The target is a type II toxin-antitoxin system RelE/ParE family toxin from Varibaculum.

Target sequence: MLIRFSSTKLQKSCSTQANRKRAYGSQIANSLRLRLAELQYAENMNNLLQGTGKWERLTGNFASHWSARLSGNWRLIVRPGNTTRQIEVVVEVVDIRDYH

Starting minibinder: QPPRLNSPGAIREEIGDISLAGRVEDGETVYYVEVDDLIVLPESRRELEEYIDGLSRRQRRILRRLRRRVEAALAAAEAAAQ

Here is the predicted structure of the unmutated complex.
């Protein structure tokens, strides 16, 4: 899938492995690299759940979102993205955060 | 497979492992960028510049050069079609 980011801050933090390490440290950056690769290679959101990644669909108010564990309590939050200009399947990175 | 940078009607330029493609949609240029292990889709020239600003000095220099080449090629293609 094509990856988009919900904010400029997320885009900068994720754009390269060097930036990932600077933003989150090496352990989270290494997990994040794998999860972003899974997003890029997956054909759709359902394909993502069938892989070996630790992806899960969220429920309740976040039922349109998916989550993967990065390290400890850190999570990568994504959702299906929209584009008006392309027929390609898009996933949006919404948040990367620590859930204490 | 990651999305291809050679979409129909796109002009694509690359230097080493850095690639930029563009096409005109509804009078606007839409971009595809590949740097390191990610392909991203800036939806405007402003979003492209914001993405570029977060990269190393070398990567910024290369991508701005590629952007100029893509924009010039798109303009030349439009002129030739008239």
């Amino acid at each position: 899938m094509l990856i988009r980011f919900s904010s400029t801050k997320l885009q900068k933090s994720c754009s390269t492995q060097a930036n990932r390490k600077r933003a989150y440290g090496s352990q989270i950056a290494n997990s994040l690299r794998l999860r972003l690769a899974e997003l890029q290679y997956a054909e759709n959101m359902n394909n993502l759940l069938q892989g070996t990644g630790k992806w899960e669909r969220l429920t309740g108010n976040f039922a349109s979102h998916w989550s993967a564990r990065l390290s400890g309590n850190w999570r990568l939050i994504v959702r299906p993205g929209n584009t008006t200009r392309q027929i390609e399947v898009v996933v949006e990175v919404v948040d990367i955060r620590d859930y204490h | 497979q990651p999305p291809r940078l050679n979409s129909p009607g796109a002009i694509r330029e690359e230097i080493g492992d850095i690639s930029l493609a563009g096409r005109v949609e509804d009078g606007e240029t839409v971009y595809y960028v590949e740097v390191d292990d990610l392909i991203v889709l800036p939806e405007s020239r402003r979003e492209l510049e914001e993405y570029i600003d977060g990269l190393s000095r070398r990567q910024r220099r290369i991508l701005r050069r590629l952007r100029r080449r893509v924009e010039a090629a798109l303009a030349a293609a439009e002129a030739a079609a008239q």

All structures and binding outcomes here were computed rather than measured.

## Step 1: P3I

Looking at P3I, the predicted binding verdict was unfavorable. The binder's loop residue P3 had rested against target M1 and L2, and with isoleucine the complex could not be modelled reliably. Proline's rigidity may have helped shape this loop. The starting design remained the running best.

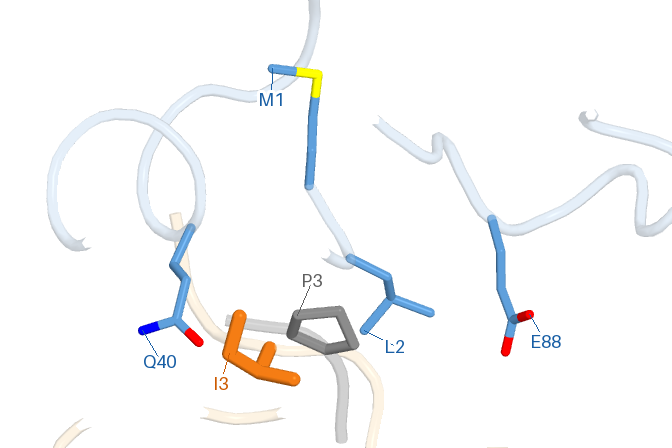
P3I with target M1, L2, Q40 and E88, showing the old side chain in gray, the new in orange and target residues in blue. These views use one predicted model apiece and draw its polar contacts as dashes; the description keeps to bonds found in a majority of the models.

## Step 2: I39L

I39L seemed to diminish predicted affinity and was dropped. This strand 4 position kept its backbone hydrogen bond to target Q40 and added packing against target L2, so the contacts did not explain the loss.

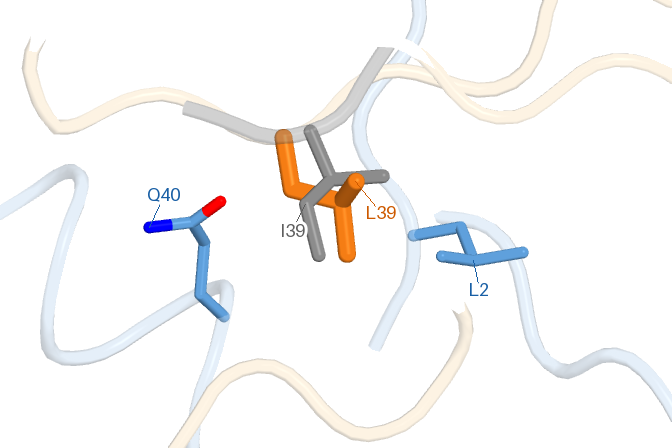
I39L with target L2 and Q40.

## Step 3: P42L

Of the two, the running best and the P42L variant, the better predicted binder was the variant, by far, and it was carried forward. P42, in strand 4, had made no lasting contact, and leucine only grazed target R4 and Q11.

Nearby, however, binder V40 gained packing against target F5, and binder L41 formed a backbone-to-backbone hydrogen bond with target I3. Binder R23 also gained a salt bridge to target E88, while binder D37 lost its bridge to target R20. Proline restricts the backbone and lacks an amide hydrogen, so replacing it probably let strand 4 pair better with the target's strand.

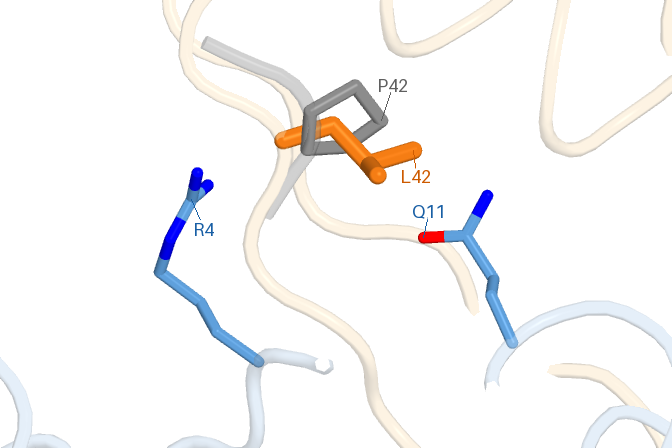
P42L with target R4 and Q11.

## Step 4: I39S + L41E

The short version for I39S + L41E: much worse predicted binding, so neither was kept. In strand 4, I39 had hydrogen-bonded to target Q40, while L41 had paired with target I3 and packed against target L2 and R4. The variant had no reliable placement. A charge may have been costly in L41's packed site, though the substitutions were not tested separately.

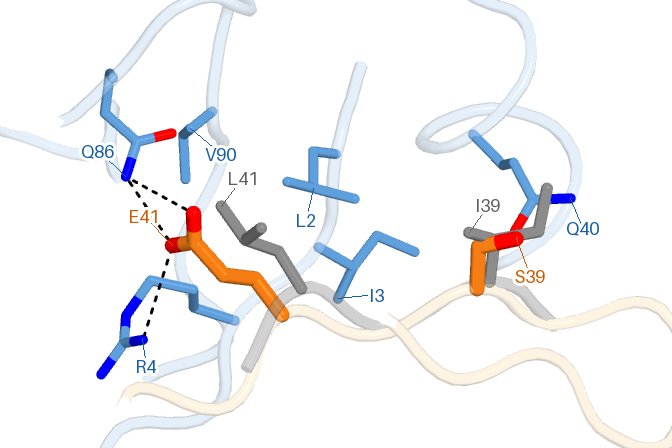
I39S + L41E with target L2, I3, R4 and Q40.

## Step 5: D37G + Q59E

For D37G + Q59E, the computed verdict was favorable, giving a new running best. Loop position 37 gave up its salt bridge to target R33 but kept its backbone hydrogen bond to target Q40. Position 59, in helix 2, brushed target T16 before and after. Glycine may have eased the turn into strand 4, but either substitution could have been responsible.

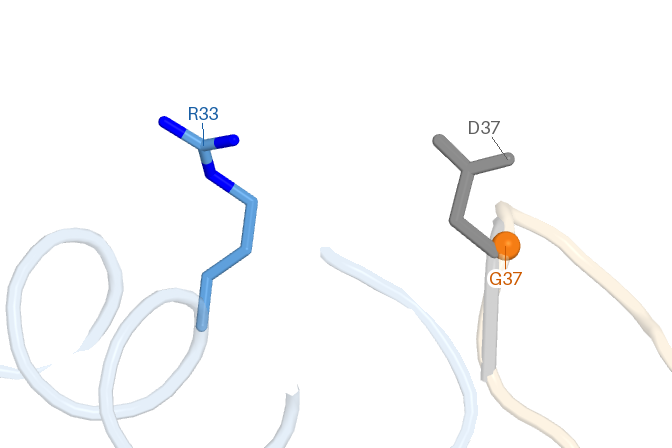
D37G with target R33.

## Step 6: S7V

S7V seemed to leave predicted affinity intact and was not adopted. Polar serine and nonpolar valine both only skimmed target E88 from this loop.

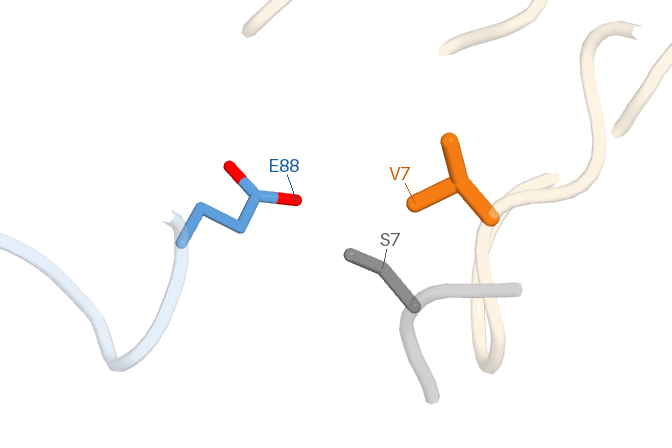
S7V with target E88.

## Step 7: P3L + D36S

Between the running best and the P3L + D36S variant, the predictions strongly favored the running best. Both positions lay in loops. D36 had packed against target T16, hydrogen-bonded to the backbone of target Q17 and formed a salt bridge with target R20. The shorter, uncharged serine kept none of this, a plausible cause, although position 3 also lost its faint contact with target Q40.

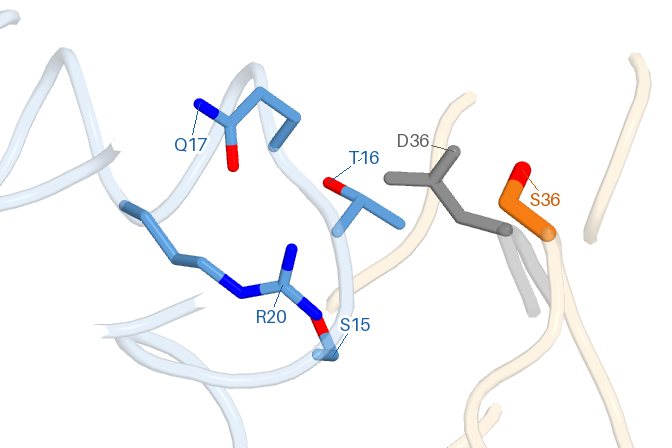
D36S with target S15, T16, Q17 and R20.

## Step 8: L38Y

The short version for L38Y: weaker expected binding, so leucine stayed. From strand 4, it had nestled against target S15 and L36. Tyrosine reached target I3, F5, L36 and Q40 and hydrogen-bonded to the backbone of target C14, while binder I39 gained contacts with target L2 and I3. The broader contact did not help, perhaps because the ring crowded a site sized for leucine.

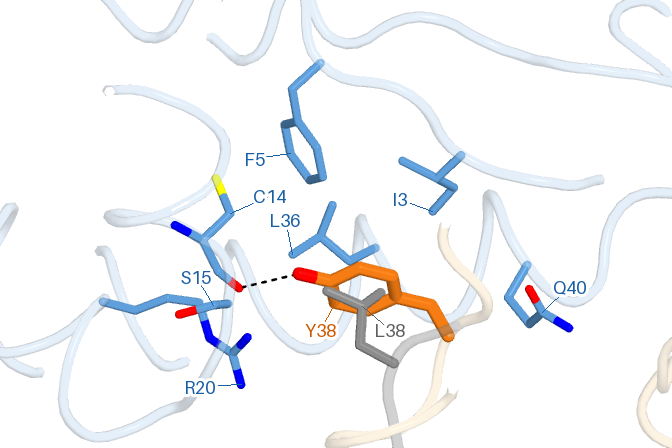
L38Y with target I3, F5, C14, S15, L36 and Q40.

## Step 9: E49L

Looking at E49L, the modelled binding verdict was neutral, and the running best stood. Neither side chain engaged the target from this spot in helix 1. A new salt bridge between binder D53 and target K12 brought no clear benefit.

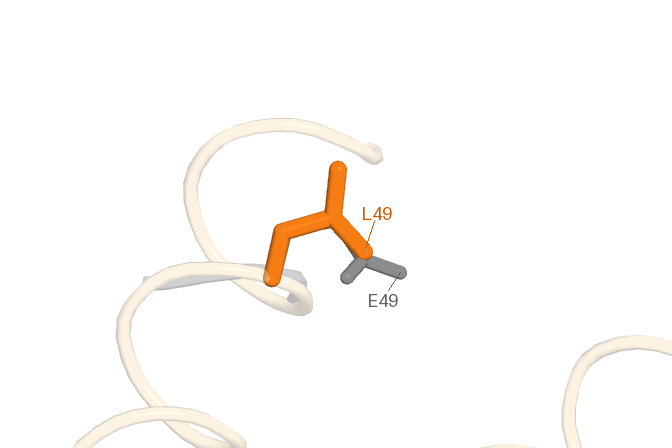
E49L, with no target residue close enough to draw.

## Step 10: I39K + E49R

I39K + E49R seemed to leave computed affinity about the same and was set aside. In strand 4, lysine retained the packing and backbone hydrogen bond with target Q40 and added backbone pairing with target I3. Its long carbon chain may have stood in for isoleucine. Position 49 in helix 1 still made no lasting contact.

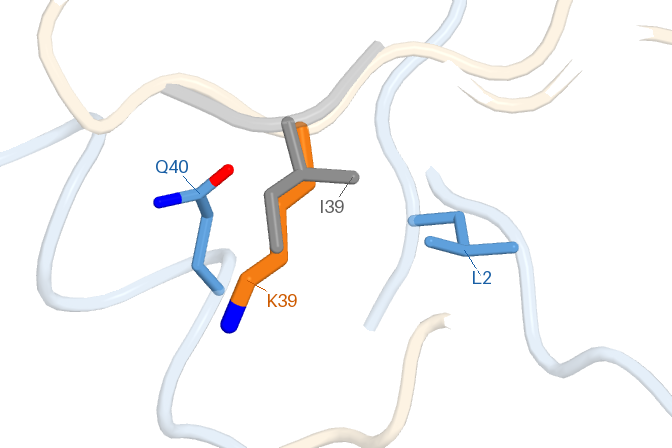
I39K with target L2 and Q40.

## Step 11: Q1F + Y32H + D36S

Of the running best and the Q1F + Y32H + D36S variant, the running best was by far the better predicted binder. In strand 3, histidine kept Y32's packing against target L2 but lost its packing and hydrogen bond with target E88. Serine again shed D36's loop contacts, the binder's N-terminal residue no longer grazed target Y41, and binder E25 let go of target R85. Any of these losses could have contributed.

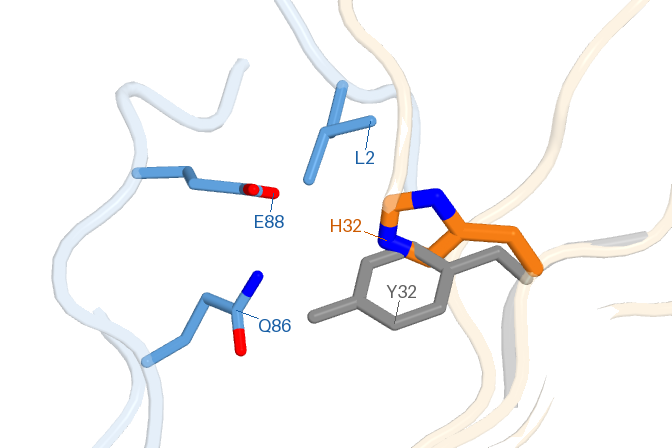
Y32H with target L2, Q86 and E88.

## Step 12: R12Q

The short version for R12Q: likely no change in predicted binding, and no new running best. It removed a positive charge from strand 1, where neither side chain held on to the target.

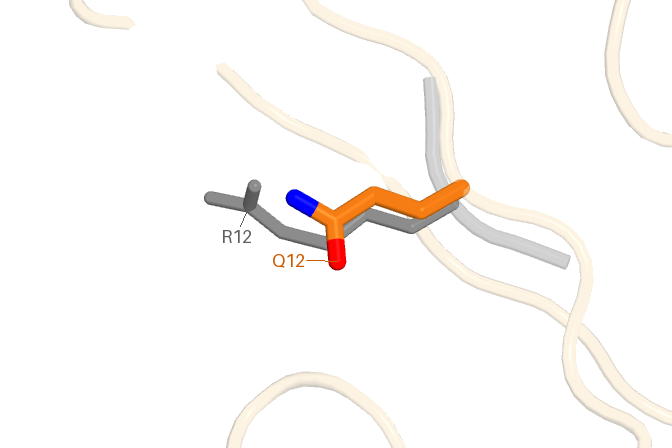
R12Q, with no target residue near enough to show.

## Step 13: I39Y + L42Y + L55K

For I39Y + L42Y + L55K, the predicted verdict was strongly unfavorable, and the set was discarded. I39 had engaged target Q40, L42 had grazed target R4 and Q11, and loop residue L55 had brushed target S15 and T16. The variant's position on the target was uncertain. Bulky rings may have disturbed strand 4, but the new lysine could also have mattered.

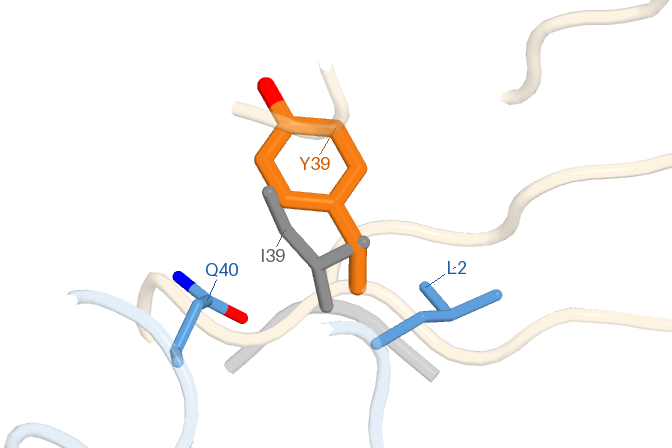
I39Y with target L2 and Q40.

## Step 14: P3Q + R23N + L55F

P3Q + R23N + L55F seemed to diminish modelled affinity sharply and was not kept. In the loops, phenylalanine turned a glancing contact with target S15 and T16 into packing, while position 3 stopped brushing target Q40. In strand 2, asparagine removed a like-charge encounter with target R85, but also the salt bridge to target E88.

Binder Y32 lost its hold on that glutamate too, and binder L41 lost its hydrogen bond to target R4. These losses may have outweighed the new packing.

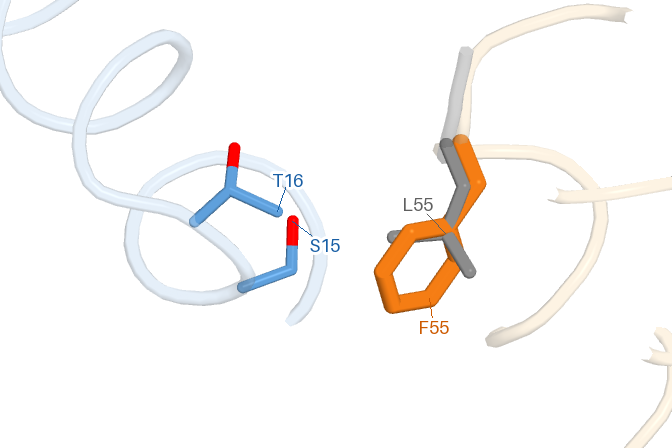
L55F with target S15 and T16.

## Step 15: L5A + E43R + E59M

Between the running best and the L5A + E43R + E59M variant, neither was predicted to bind better, so the running best stayed. At loop position 43, arginine traded a salt bridge with target R4 for a like-charge pairing, yet kept the packing and hydrogen-bonded to the backbone of target N82. Methionine in helix 2 settled against target T16, and loop position 5 stayed out of contact. Gains and losses may have cancelled.

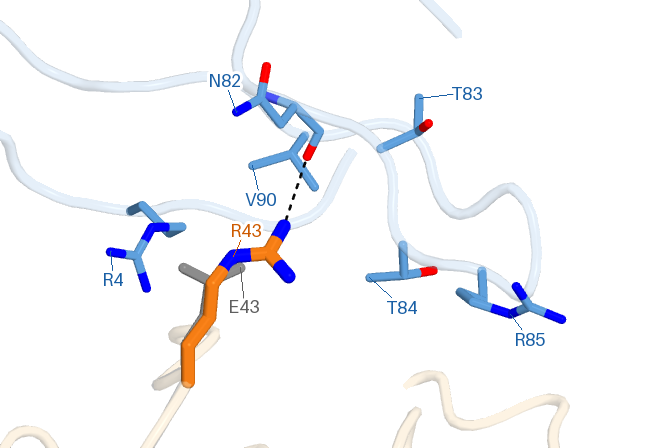
E43R with target R4, N82, T84 and V90.

## Step 16: P2D + L5V

The short version for P2D + L5V: no expected change in binding, and neither was retained. In the binder's N-terminal loop, position 2 lost light contacts with target Q40 and Y41, position 5 remained unengaged, and the binder's own R4 gained packing against target L2.

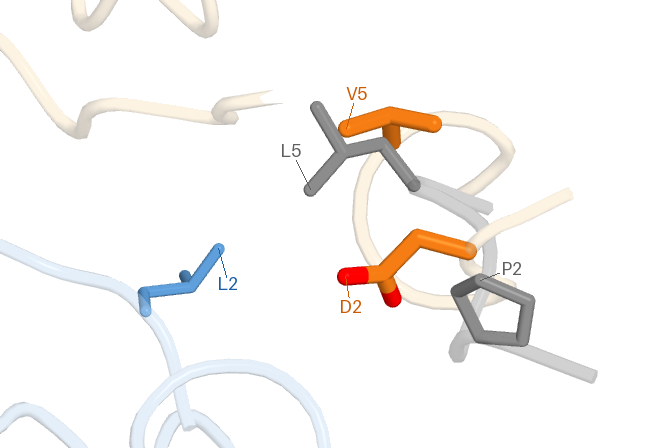
P2D + L5V with target L2, the old binder overlaid on the new pose.

## Step 17: G54Y

Looking at G54Y, the computed binding verdict was strongly unfavorable, so glycine stayed. Tyrosine kept the backbone hydrogen bond to target N19 and added packing against target Q11 and K12, so the contacts alone did not explain the drop. Here at the end of helix 1, glycine may have allowed a backbone shape or close approach that tyrosine strained.

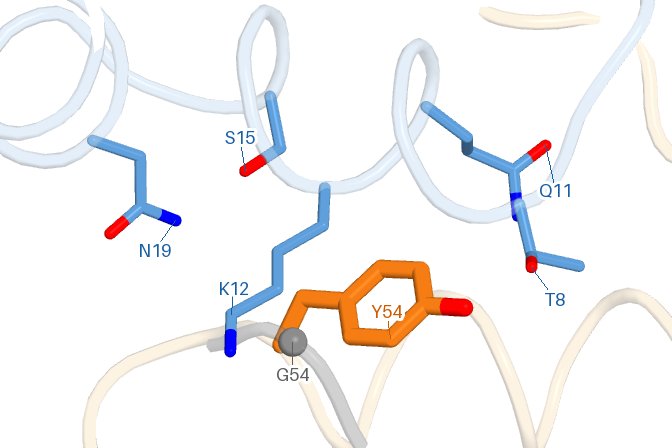
G54Y with target Q11, K12 and N19.

## Step 18: S7V + R12Q + E28R

S7V + R12Q + E28R seemed to enhance predicted affinity, and the variant became the running best. The loop valine grazed target R85 as well as E88. Positions 12 and 28, in strands 1 and 3, made no lasting contact before or after, and binder E25 lost its salt bridge to target R85.

These contacts left the gain unexplained. S7V and R12Q had each been neutral alone, which pointed to either E28R or the combination.

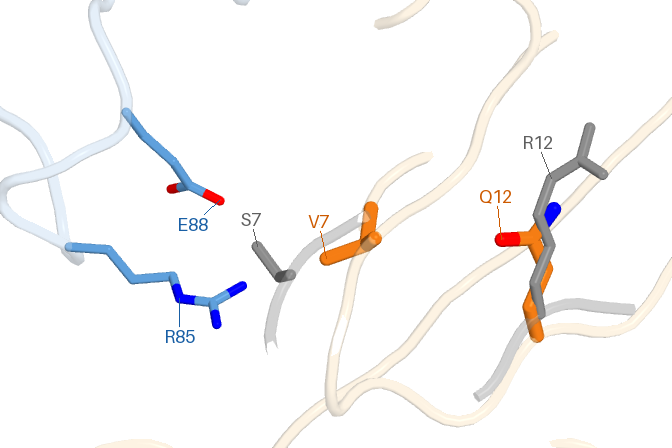
S7V + R12Q with target R85 and E88.

## The overall best

The best design carried S7V + R12Q + E28R + D37G + P42L + Q59E. It was predicted to bind far better than the start, with a confidently modelled interface.

Final sequence: QPPRLNVPGAIQEEIGDISLAGRVEDGRTVYYVEVDGLIVLLESRRELEEYIDGLSRRERRILRRLRRRVEAALAAAEAAAQ

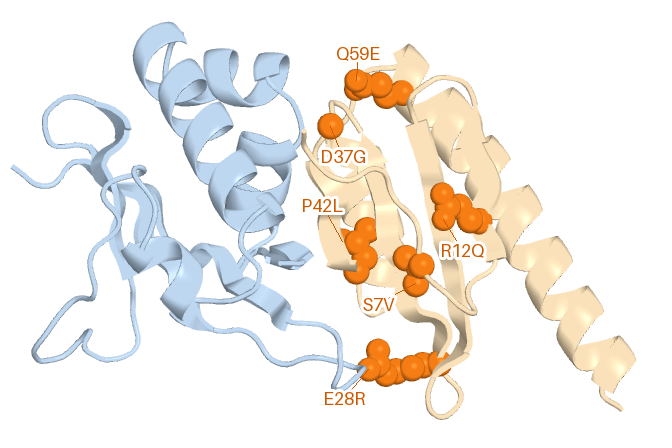
The final complex, with the target in pale blue, the binder in pale orange and the changed side chains as orange spheres.

## What this target wants

The predictions favored a binder whose strand 4 could pair with the backbone of target I3, with leucine rather than proline at position 42. Medium-sized nonpolar side chains lined that strand: L38 against target S15 and L36, V40 against target F5, and L41 against target L2, R4 and V90.

Polar contacts surrounded this core. The favored designs kept binder D36 opposite target R20, and binder R23 and Y32 on target E88, although these were only changed in combinations. Binder E43 and E47 bridged to target R4, but the charge at 43 appeared negotiable. In helix 1, E50 met target T8, Y51 lay against target Q11 and S15, and G54 hydrogen-bonded to target N19.

The predictions argued against tyrosine at binder positions 38 and 54, leucine at 39 and isoleucine at 3. Less directly, they also argued against glutamate at 41 and serine at 36. They favored backbone pairing and well-fitting side chains over bulk added for extra contact.